# Side-chain swaps at a nanobody interface with ThsB

The target is the Thoeris protein ThsB TIR-like domain-containing protein from Pseudomonadota.

Target sequence: MAGTFAILIGQDTRSKHKYVRWEMEVAIEKKCRIIGINIDKSRCVVDATCPPIIRNIGAIFVPFSPKIVAYALENYKMQPNDDYHYKDEVYKRLGYT

Starting nanobody, numbered sequentially along the chain: QVQLQESGGGSVQAGGSLKLSCAASGRTISNYLVGWFRQAPGQDREFVATILNDGDALYADSVKGRFTISRDNAKNTGYLQMNSLKPEDTAVYYCAATLLNRYTSLLRPDYWGQGTQVTVSS

A model of the two together, with the target as the first chain:
């Protein structure tokens, strides 16, 4: 069963707590589909908050918004490189402005 | 160190409603992402809904408009109000919790409840 790793990306919390970095490394090694979900509602990758380990590996970045997250979970196919985001026409089809 | 206990499951006719509760203990959930997942017989566990500590929520497309996730941090409890229930909503429903302030997998929570059966008859 192909794995999906959907990560909530929020404020940089470089706290002393253990990060989920190891889980990201495992997901990449297992060739999981990777979906980044921006809590700030950005539709694209955000350099300031995105974990570097998931950059340029074919992940897609979406806002913390119900319809687009569901759309990505159902439809996105992992790519070999780059950072992806949906075009405005996809958002309009789903009823966003 | 968070323990989760679901309640409120049961049988209901199609079109009916149920409200699930998820009582947490061991730690306060004020810093946790709280979610609900479900598993029908022969299917993988699927995401249903999740709620941030500020009340922002996400829903699976299959339940949006019918289900409402909420939380009461003072009571250390999460809730899932399920309206307009359909036979395809029949599943074991699991409460889940994940510590916020980390890059956290939406689909792989840190803590799980034991599950509560919801059965919707036609």

Every structure and every effect on binding described here is a computed prediction, not a measurement.

## Position 58 in CDR2

The first candidate swaps binder Leu58 to Phe. In the starting design, which serves as the parent, this leucine rests against target Phe64, Ser65, Pro66 and Val69. The result is a large predicted loss. No reliable bound arrangement emerges, so the cause can only be inferred: a rigid aromatic ring may be too bulky for a surface that accommodates leucine.

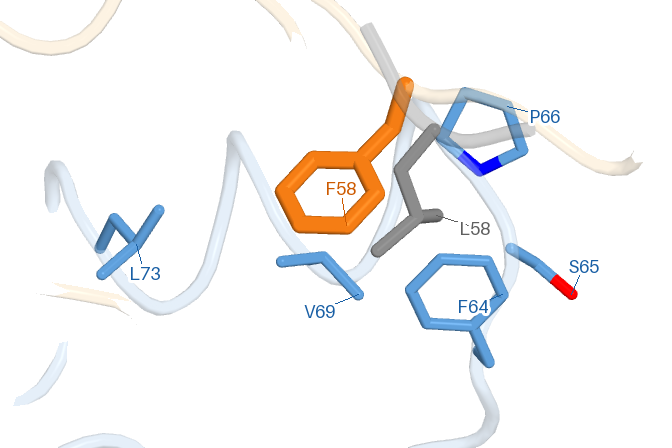
Binder Leu58 to Phe, with the old side chain in gray, the new one in orange, and target Phe64, Ser65, Pro66, Val69 and Leu73 in blue. These views use one predicted model apiece and draw its polar contacts as dashes; the discussion ignores those that don't recur across predictions.

The next candidate combines Leu58 to Tyr, at the same patch, with Thr104 to Ile in CDR3, where the binder's backbone hydrogen-bonds to that of target Leu8. Predicted binding is greatly reduced, and the nanobody's placement is uncertain. A second aromatic at position 58 plausibly meets the same difficulty as the first, although Ile104 may also contribute.

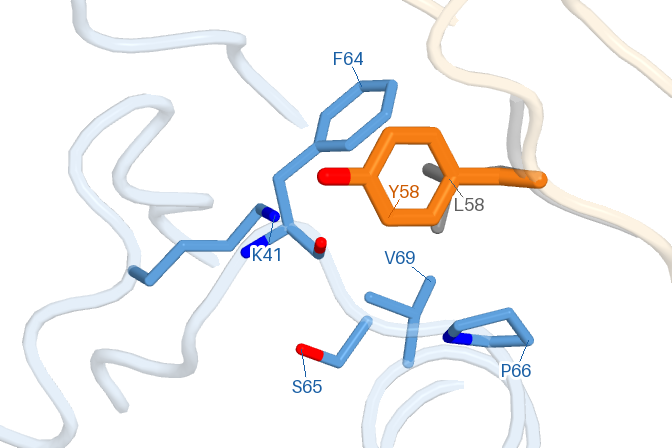
Binder Leu58 to Tyr, overlaid on the parent's pose beside target Phe64, Ser65, Pro66 and Val69.

## The CDR3 loop

Binder Asn101, which lies against target Thr13, is swapped to Asp. Predicted binding is improved, and this candidate becomes the parent. Asp101 forms a hydrogen bond to the backbone of target Lys18. The two side chains are nearly the same size, so the gain probably comes from the carboxylate, a strong hydrogen-bond acceptor whose charge may also suit this basic stretch of the target.

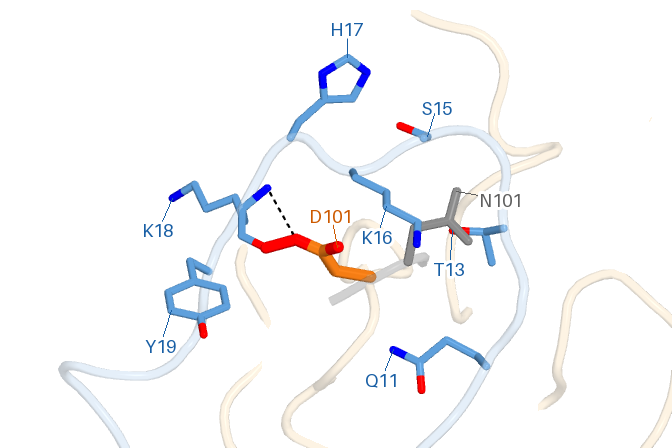
Binder Asn101 to Asp, with target Thr13, Lys16, His17 and Lys18 among the surrounding residues.

Ser105 to Ile and Leu106 to Met are tested together. Binder Ser105 only grazes target Phe5, Ala6 and Glu23, while Leu106 contacts target Ala6 and shares a backbone hydrogen bond with it. The pair gives a large predicted gain, and both swaps are carried forward.

Ile105 now packs against target Phe5, Val20 and Glu23. Met106 keeps both interactions with Ala6 and also reaches target Leu8 and Ile37, while binder framework residue Phe47 gains contact with target Leu73. Isoleucine likely fills space that serine leaves open, and the longer, flexible methionine seems to bury more nonpolar surface. Their separate contributions are unknown.

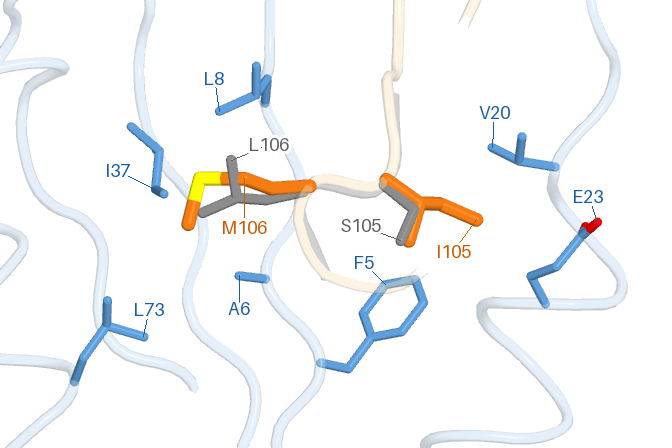
Binder Ser105 to Ile and Leu106 to Met, near target Phe5, Ala6, Leu8, Val20, Glu23 and Ile37.

Tyr103 to Ile replaces a binder ring that sits among target Ile7, Ile9, Val20 and Pro51 and hydrogen-bonds to the backbone of target Thr49. Predicted binding is sharply reduced. Ile103 retains only the contacts with Ile7 and Pro51. Hydrophobicity alone appears insufficient here, since isoleucine has neither the reach of the ring nor its hydroxyl.

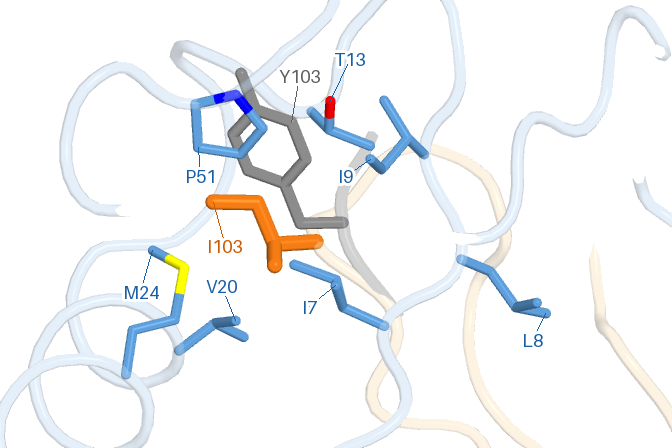
Binder Tyr103 to Ile, among target Ile7, Ile9, Val20 and Pro51.

Another candidate pairs Leu100 to Thr with Leu107 to Asp. Binder Leu100 makes a backbone hydrogen bond to target Arg14, and Leu107 covers target Thr4 and Ala6. A large predicted loss follows, with no dependable model of the complex. Placing a carboxylate against a mostly nonpolar surface is a likely cost, but an effect of Thr100 cannot be excluded.

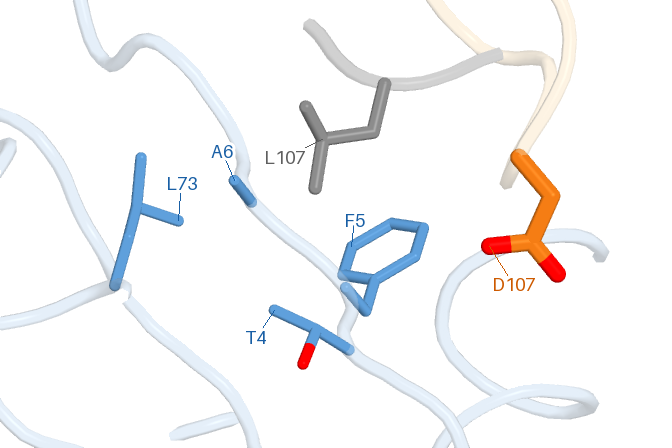
Binder Leu107 to Asp, overlaid on the parent's pose near target Thr4, Phe5, Ala6 and Leu73.

Asp101 to Asn is combined with Arg102 to Ser. In the parent, Asp101 touches target His17 and Lys18 and bonds to the Lys18 backbone, while Arg102 pairs backbone to backbone with target Gly10. Predicted binding is much reduced, and the binding geometry is unresolved. The reversion undoes an earlier gain, but the starting design forms a defined interface with Asn101, which suggests that losing Arg102 matters too.

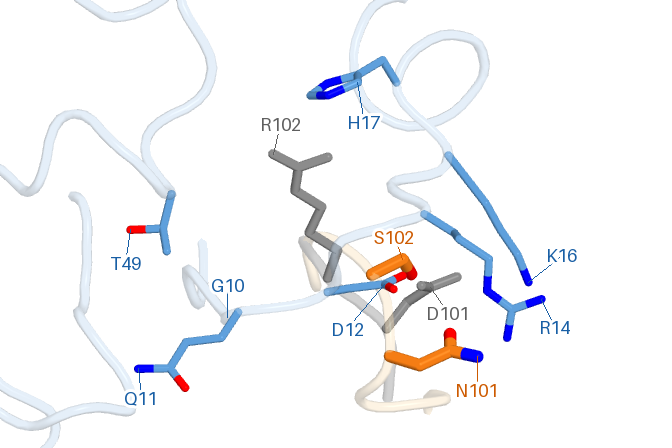
Binder Asp101 to Asn and Arg102 to Ser, near target Gly10, Asp12, Arg14 and His17.

Met106 to Tyr changes the binder residue that contacts target Ala6, Leu8 and Ile37 and bonds to the Ala6 backbone. The predicted loss is large, and the nanobody has no well-defined position on the target. Both leucine and methionine are accommodated here, so the site probably suits an aliphatic chain better than a broad ring with a polar tip.

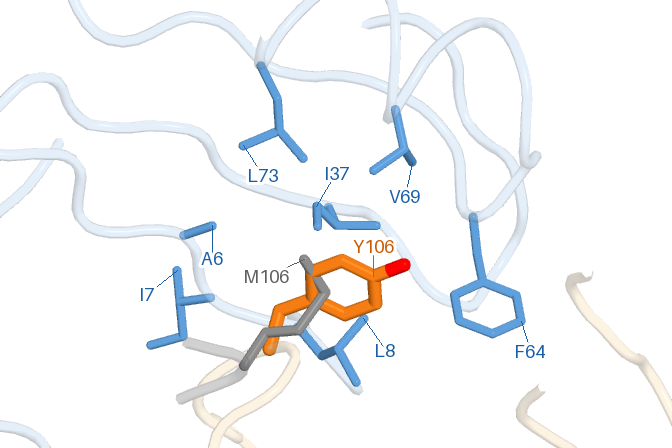
Binder Met106 to Tyr, with target Ala6, Leu8, Ile37, Phe64 and Leu73.

## CDR2 and CDR3 in combination

Tyr59 to Met in CDR2 accompanies Asp110 to Gln in CDR3. Binder Tyr59 has only marginal contact with target Ala70, whereas Asp110 forms a salt bridge with target Lys18. This candidate yields a predicted gain and becomes the parent.

Met59 lightly brushes target Pro66 and Ala70, and Gln110 has no persistent partner on the target. Elsewhere, a close approach between like charges, binder Asp61 and target Glu74, is relieved. That may help, but the direct contacts do not explain the gain, and neither swap can be credited alone. The salt bridge appears dispensable in this setting.

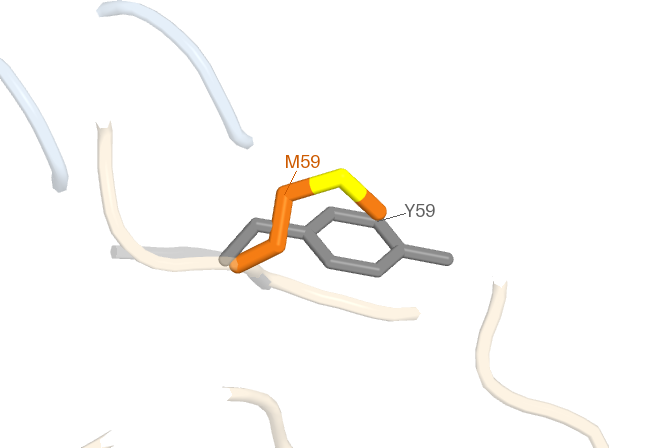
Binder Tyr59 to Met, with no target residue close enough to be drawn.

Leu52 to Glu and Leu58 to Val alter neighboring binder contacts. Leu52 lies on target Ile39 and Phe64, and Leu58 on target Phe64, Ser65, Pro66 and Val69. Together they greatly reduce predicted binding and leave no trustworthy pose. Glutamate brings charge to a hydrophobic patch and valine shortens the reach toward it, so either could be responsible.

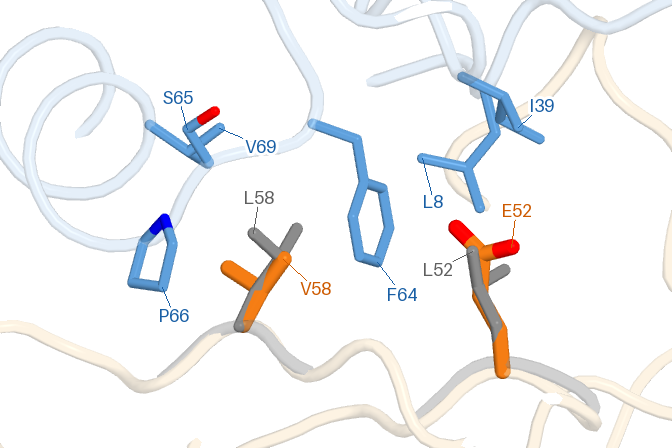
Binder Leu52 to Glu and Leu58 to Val, overlaid on the parent's pose near target Ile39, Phe64, Pro66 and Val69.

The next candidate carries Tyr103 to His and Leu107 to Ile. The binder's tyrosine occupies the site lined by target Ile7, Ile9, Val20 and Pro51, and its leucine meets target Thr4 and Ala6. The outcome is a large predicted loss, without a reliable complex to inspect. Histidine is smaller and more polar than tyrosine and may miss the bond to target Thr49, while the altered branching at 107 may add a cost.

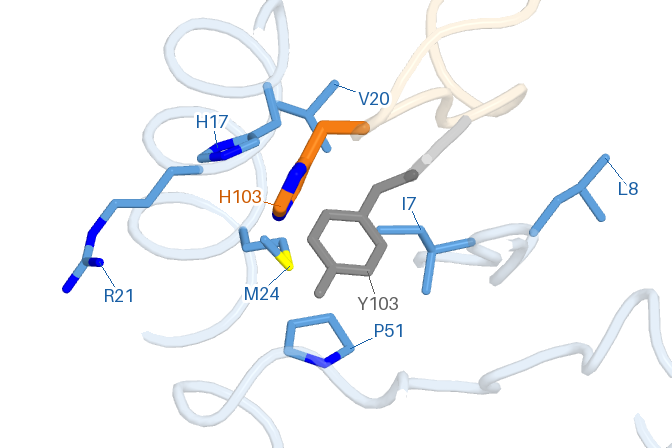
Binder Tyr103 to His, overlaid on the parent's pose among target Ile7, Val20, Met24 and Pro51.

Leu58 to Arg is tested with Leu99 to Tyr. Binder Leu58 sits on the patch around target Phe64 and Val69, while Leu99 only skims target Lys16. Predicted binding is strongly reduced, and no clear docking position remains. A long, charged arginine is probably a poor match for that nonpolar patch, though the added bulk at 99 could also disturb CDR3.

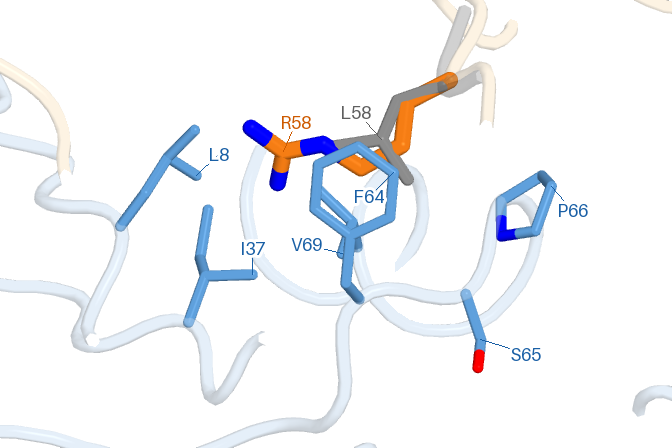
Binder Leu58 to Arg, overlaid on the parent's pose beside target Phe64, Ser65, Pro66 and Val69.

Leu58 to Met and Tyr103 to Ala change the binder's contacts with the target's Phe64 patch and its Ile7 site, respectively. The candidate shows a large predicted loss. Met58 still meets target Phe64, Pro66 and Val69, giving up only Ser65. Ala103 touches target Ile7 and Val20 but loses Ile9, Pro51 and the hydrogen bond to Thr49. Removal of the ring is a plausible cause, given the result with Ile103, but the effect of Met58 is not isolated.

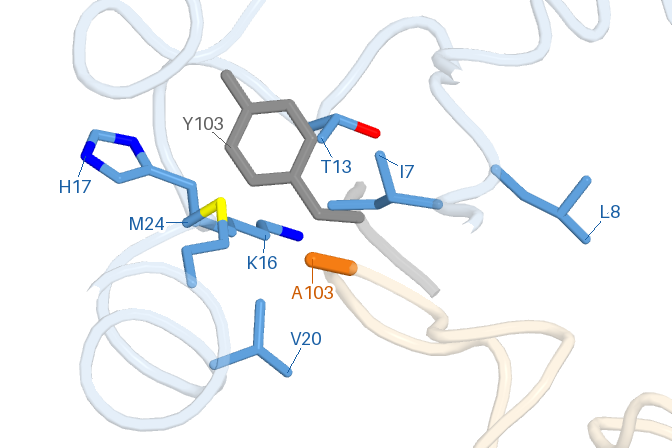
Binder Tyr103 to Ala, near target Ile7, Leu8, Val20 and Met24.

## The paired backbone and its surroundings

Thr104 to Leu acts where the binder both packs against target Leu8 and hydrogen-bonds to its backbone. Predicted binding is greatly reduced, and the bound geometry becomes uncertain. Leucine could in principle make the same backbone bond, so the small size or the hydroxyl of threonine probably matters. The earlier loss involving Ile104 fits this reading, although that candidate also changes position 58.

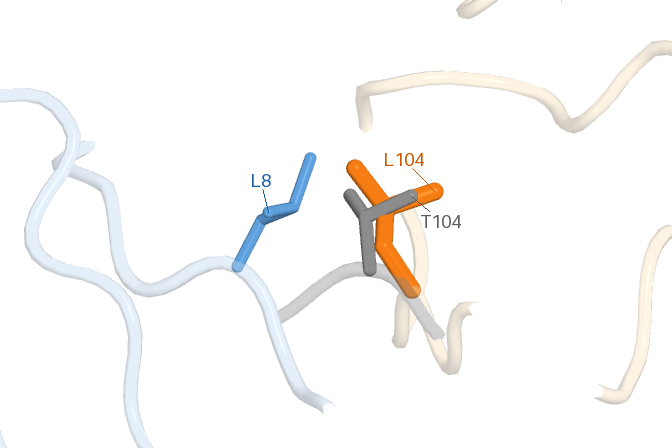
Binder Thr104 to Leu, overlaid on the parent's pose next to target Leu8.

Binder Leu99, in glancing contact with target Lys16, is swapped to Val. Predicted binding is reduced. Val99 makes only faint contact with target Ser15 and Tyr19, and binder Arg102 gains packing against target Asp12. These contacts do not account for the loss; leucine may instead help support the shape of the loop.

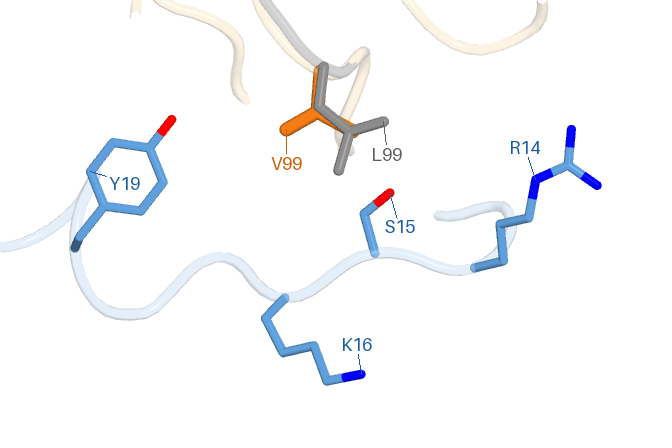
Binder Leu99 to Val, with target Arg14, Ser15, Lys16 and Tyr19.

Leu52 to Ile moves the branch point of a binder side chain that spans target Ile39 and Phe64. The swap brings a predicted loss. Ile52 keeps Phe64 but no longer reaches Ile39, and binder Leu58 loses its contact with target Pro66. Because size and hydrophobicity hardly change, the result suggests that this patch is sensitive to side-chain shape.

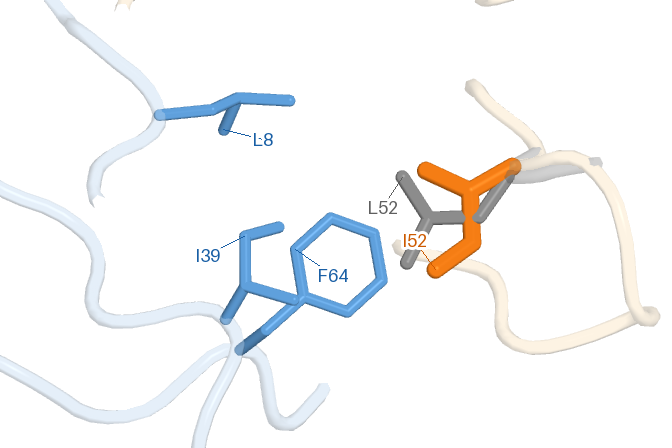
Binder Leu52 to Ile, beside target Leu8, Ile39 and Phe64.

Leu100 to Val is paired with Leu107 to Ile. In the current parent, Leu100 has no stable contact with the target, while Leu107 rests on target Thr4 and Ala6. Predicted binding is sharply reduced, with no convincing placement of the nanobody. Both candidates containing Ile107 fare poorly, which hints that branching next to the backbone is unsuitable there, but each includes a second swap that could explain its loss.

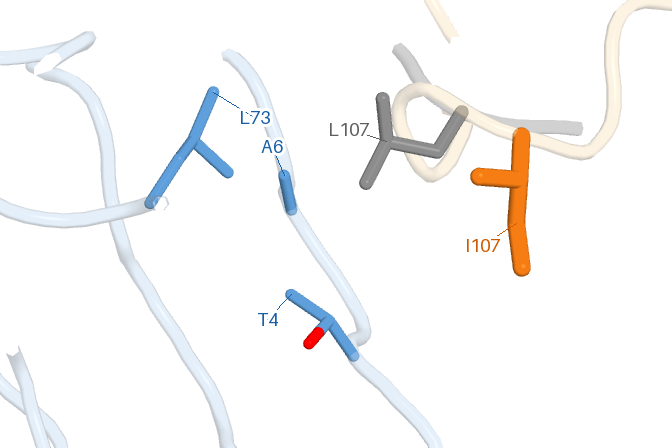
Binder Leu107 to Ile, overlaid on the parent's pose near target Thr4, Ala6 and Leu73.

Arg108 to Asn removes a positive charge from a binder position that just reaches target Glu23. Predicted binding is essentially unchanged, and the parent is retained. Asn108 makes no lasting contact with the target, so the arginine seems to contribute little despite the opposite charge nearby.

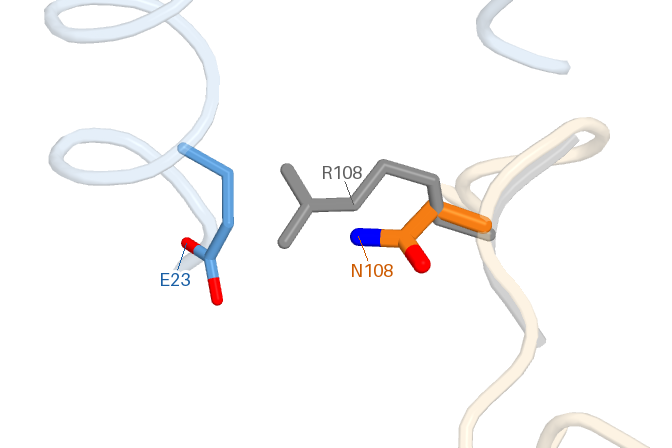
Binder Arg108 to Asn, next to target Glu23.

Leu52 to Tyr is combined with Asp56 to Glu. Binder Leu52 contacts target Ile39 and Phe64, and Asp56 leans on the same Phe64 while forming a salt bridge with target Lys41. A large predicted loss results, and the complex is poorly defined. Tyrosine may crowd the patch, and glutamate, despite keeping the charge, may be too long to preserve the salt bridge's geometry. The two effects cannot be separated.

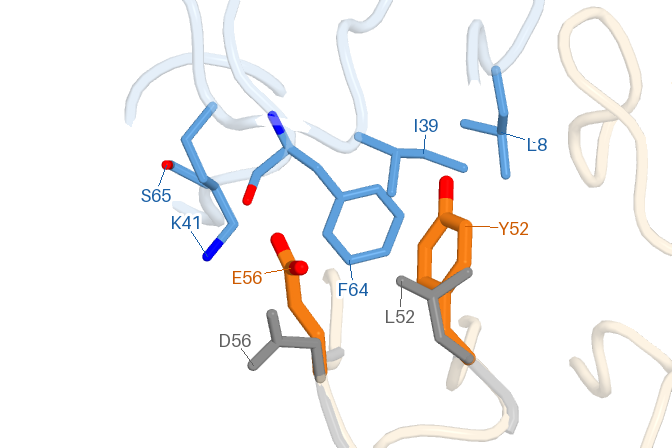
Binder Leu52 to Tyr and Asp56 to Glu, overlaid on the parent's pose near target Ile39, Lys41 and Phe64.

## The interface as a whole

The best design carries Tyr59 to Met, Asn101 to Asp, Ser105 to Ile, Leu106 to Met and Asp110 to Gln. It shows a large predicted gain over the starting nanobody, and its interface is modelled with confidence.

Final sequence: QVQLQESGGGSVQAGGSLKLSCAASGRTISNYLVGWFRQAPGQDREFVATILNDGDALMADSVKGRFTISRDNAKNTGYLQMNSLKPEDTAVYYCAATLLDRYTIMLRPQYWGQGTQVTVSS

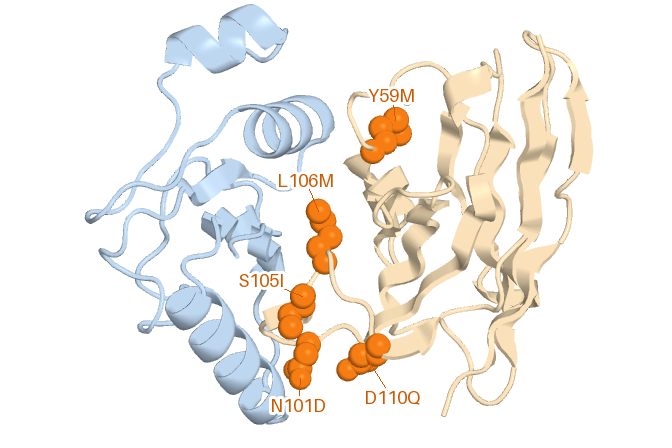
The whole final complex, with the target in pale blue, the binder in pale orange and the side chains that differ from the start as orange spheres.

The predictions favor a CDR3 that runs along the target's first strand, with backbone hydrogen bonds from binder Arg102, Thr104 and Met106 to target Gly10, Leu8 and Ala6. Along this segment they favor tyrosine at 103 for its ring and hydroxyl, compact threonine at 104, isoleucine and methionine together at 105 and 106 for nonpolar packing, and leucine at 107. Aspartate is preferred to asparagine at 101, although it is not among the final design's main contacts. Binder positions 108 and 110 appear able to give up their charges.

In CDR2, the predictions favor leucines at 52 and 58 against the hydrophobic surface around target Phe64, with binder Asp56 pairing with target Lys41. Binder Leu33 and Phe47 add packing against target Leu8 and Leu73. The clearest things to avoid, from single swaps, are aromatic bulk at 58 or 106, a smaller aliphatic residue at 103, leucine at 104, and branching next to the backbone at 52 or 99. Charged residues at 52, 58 and 107 also appear unfavorable, though that evidence comes only from paired swaps.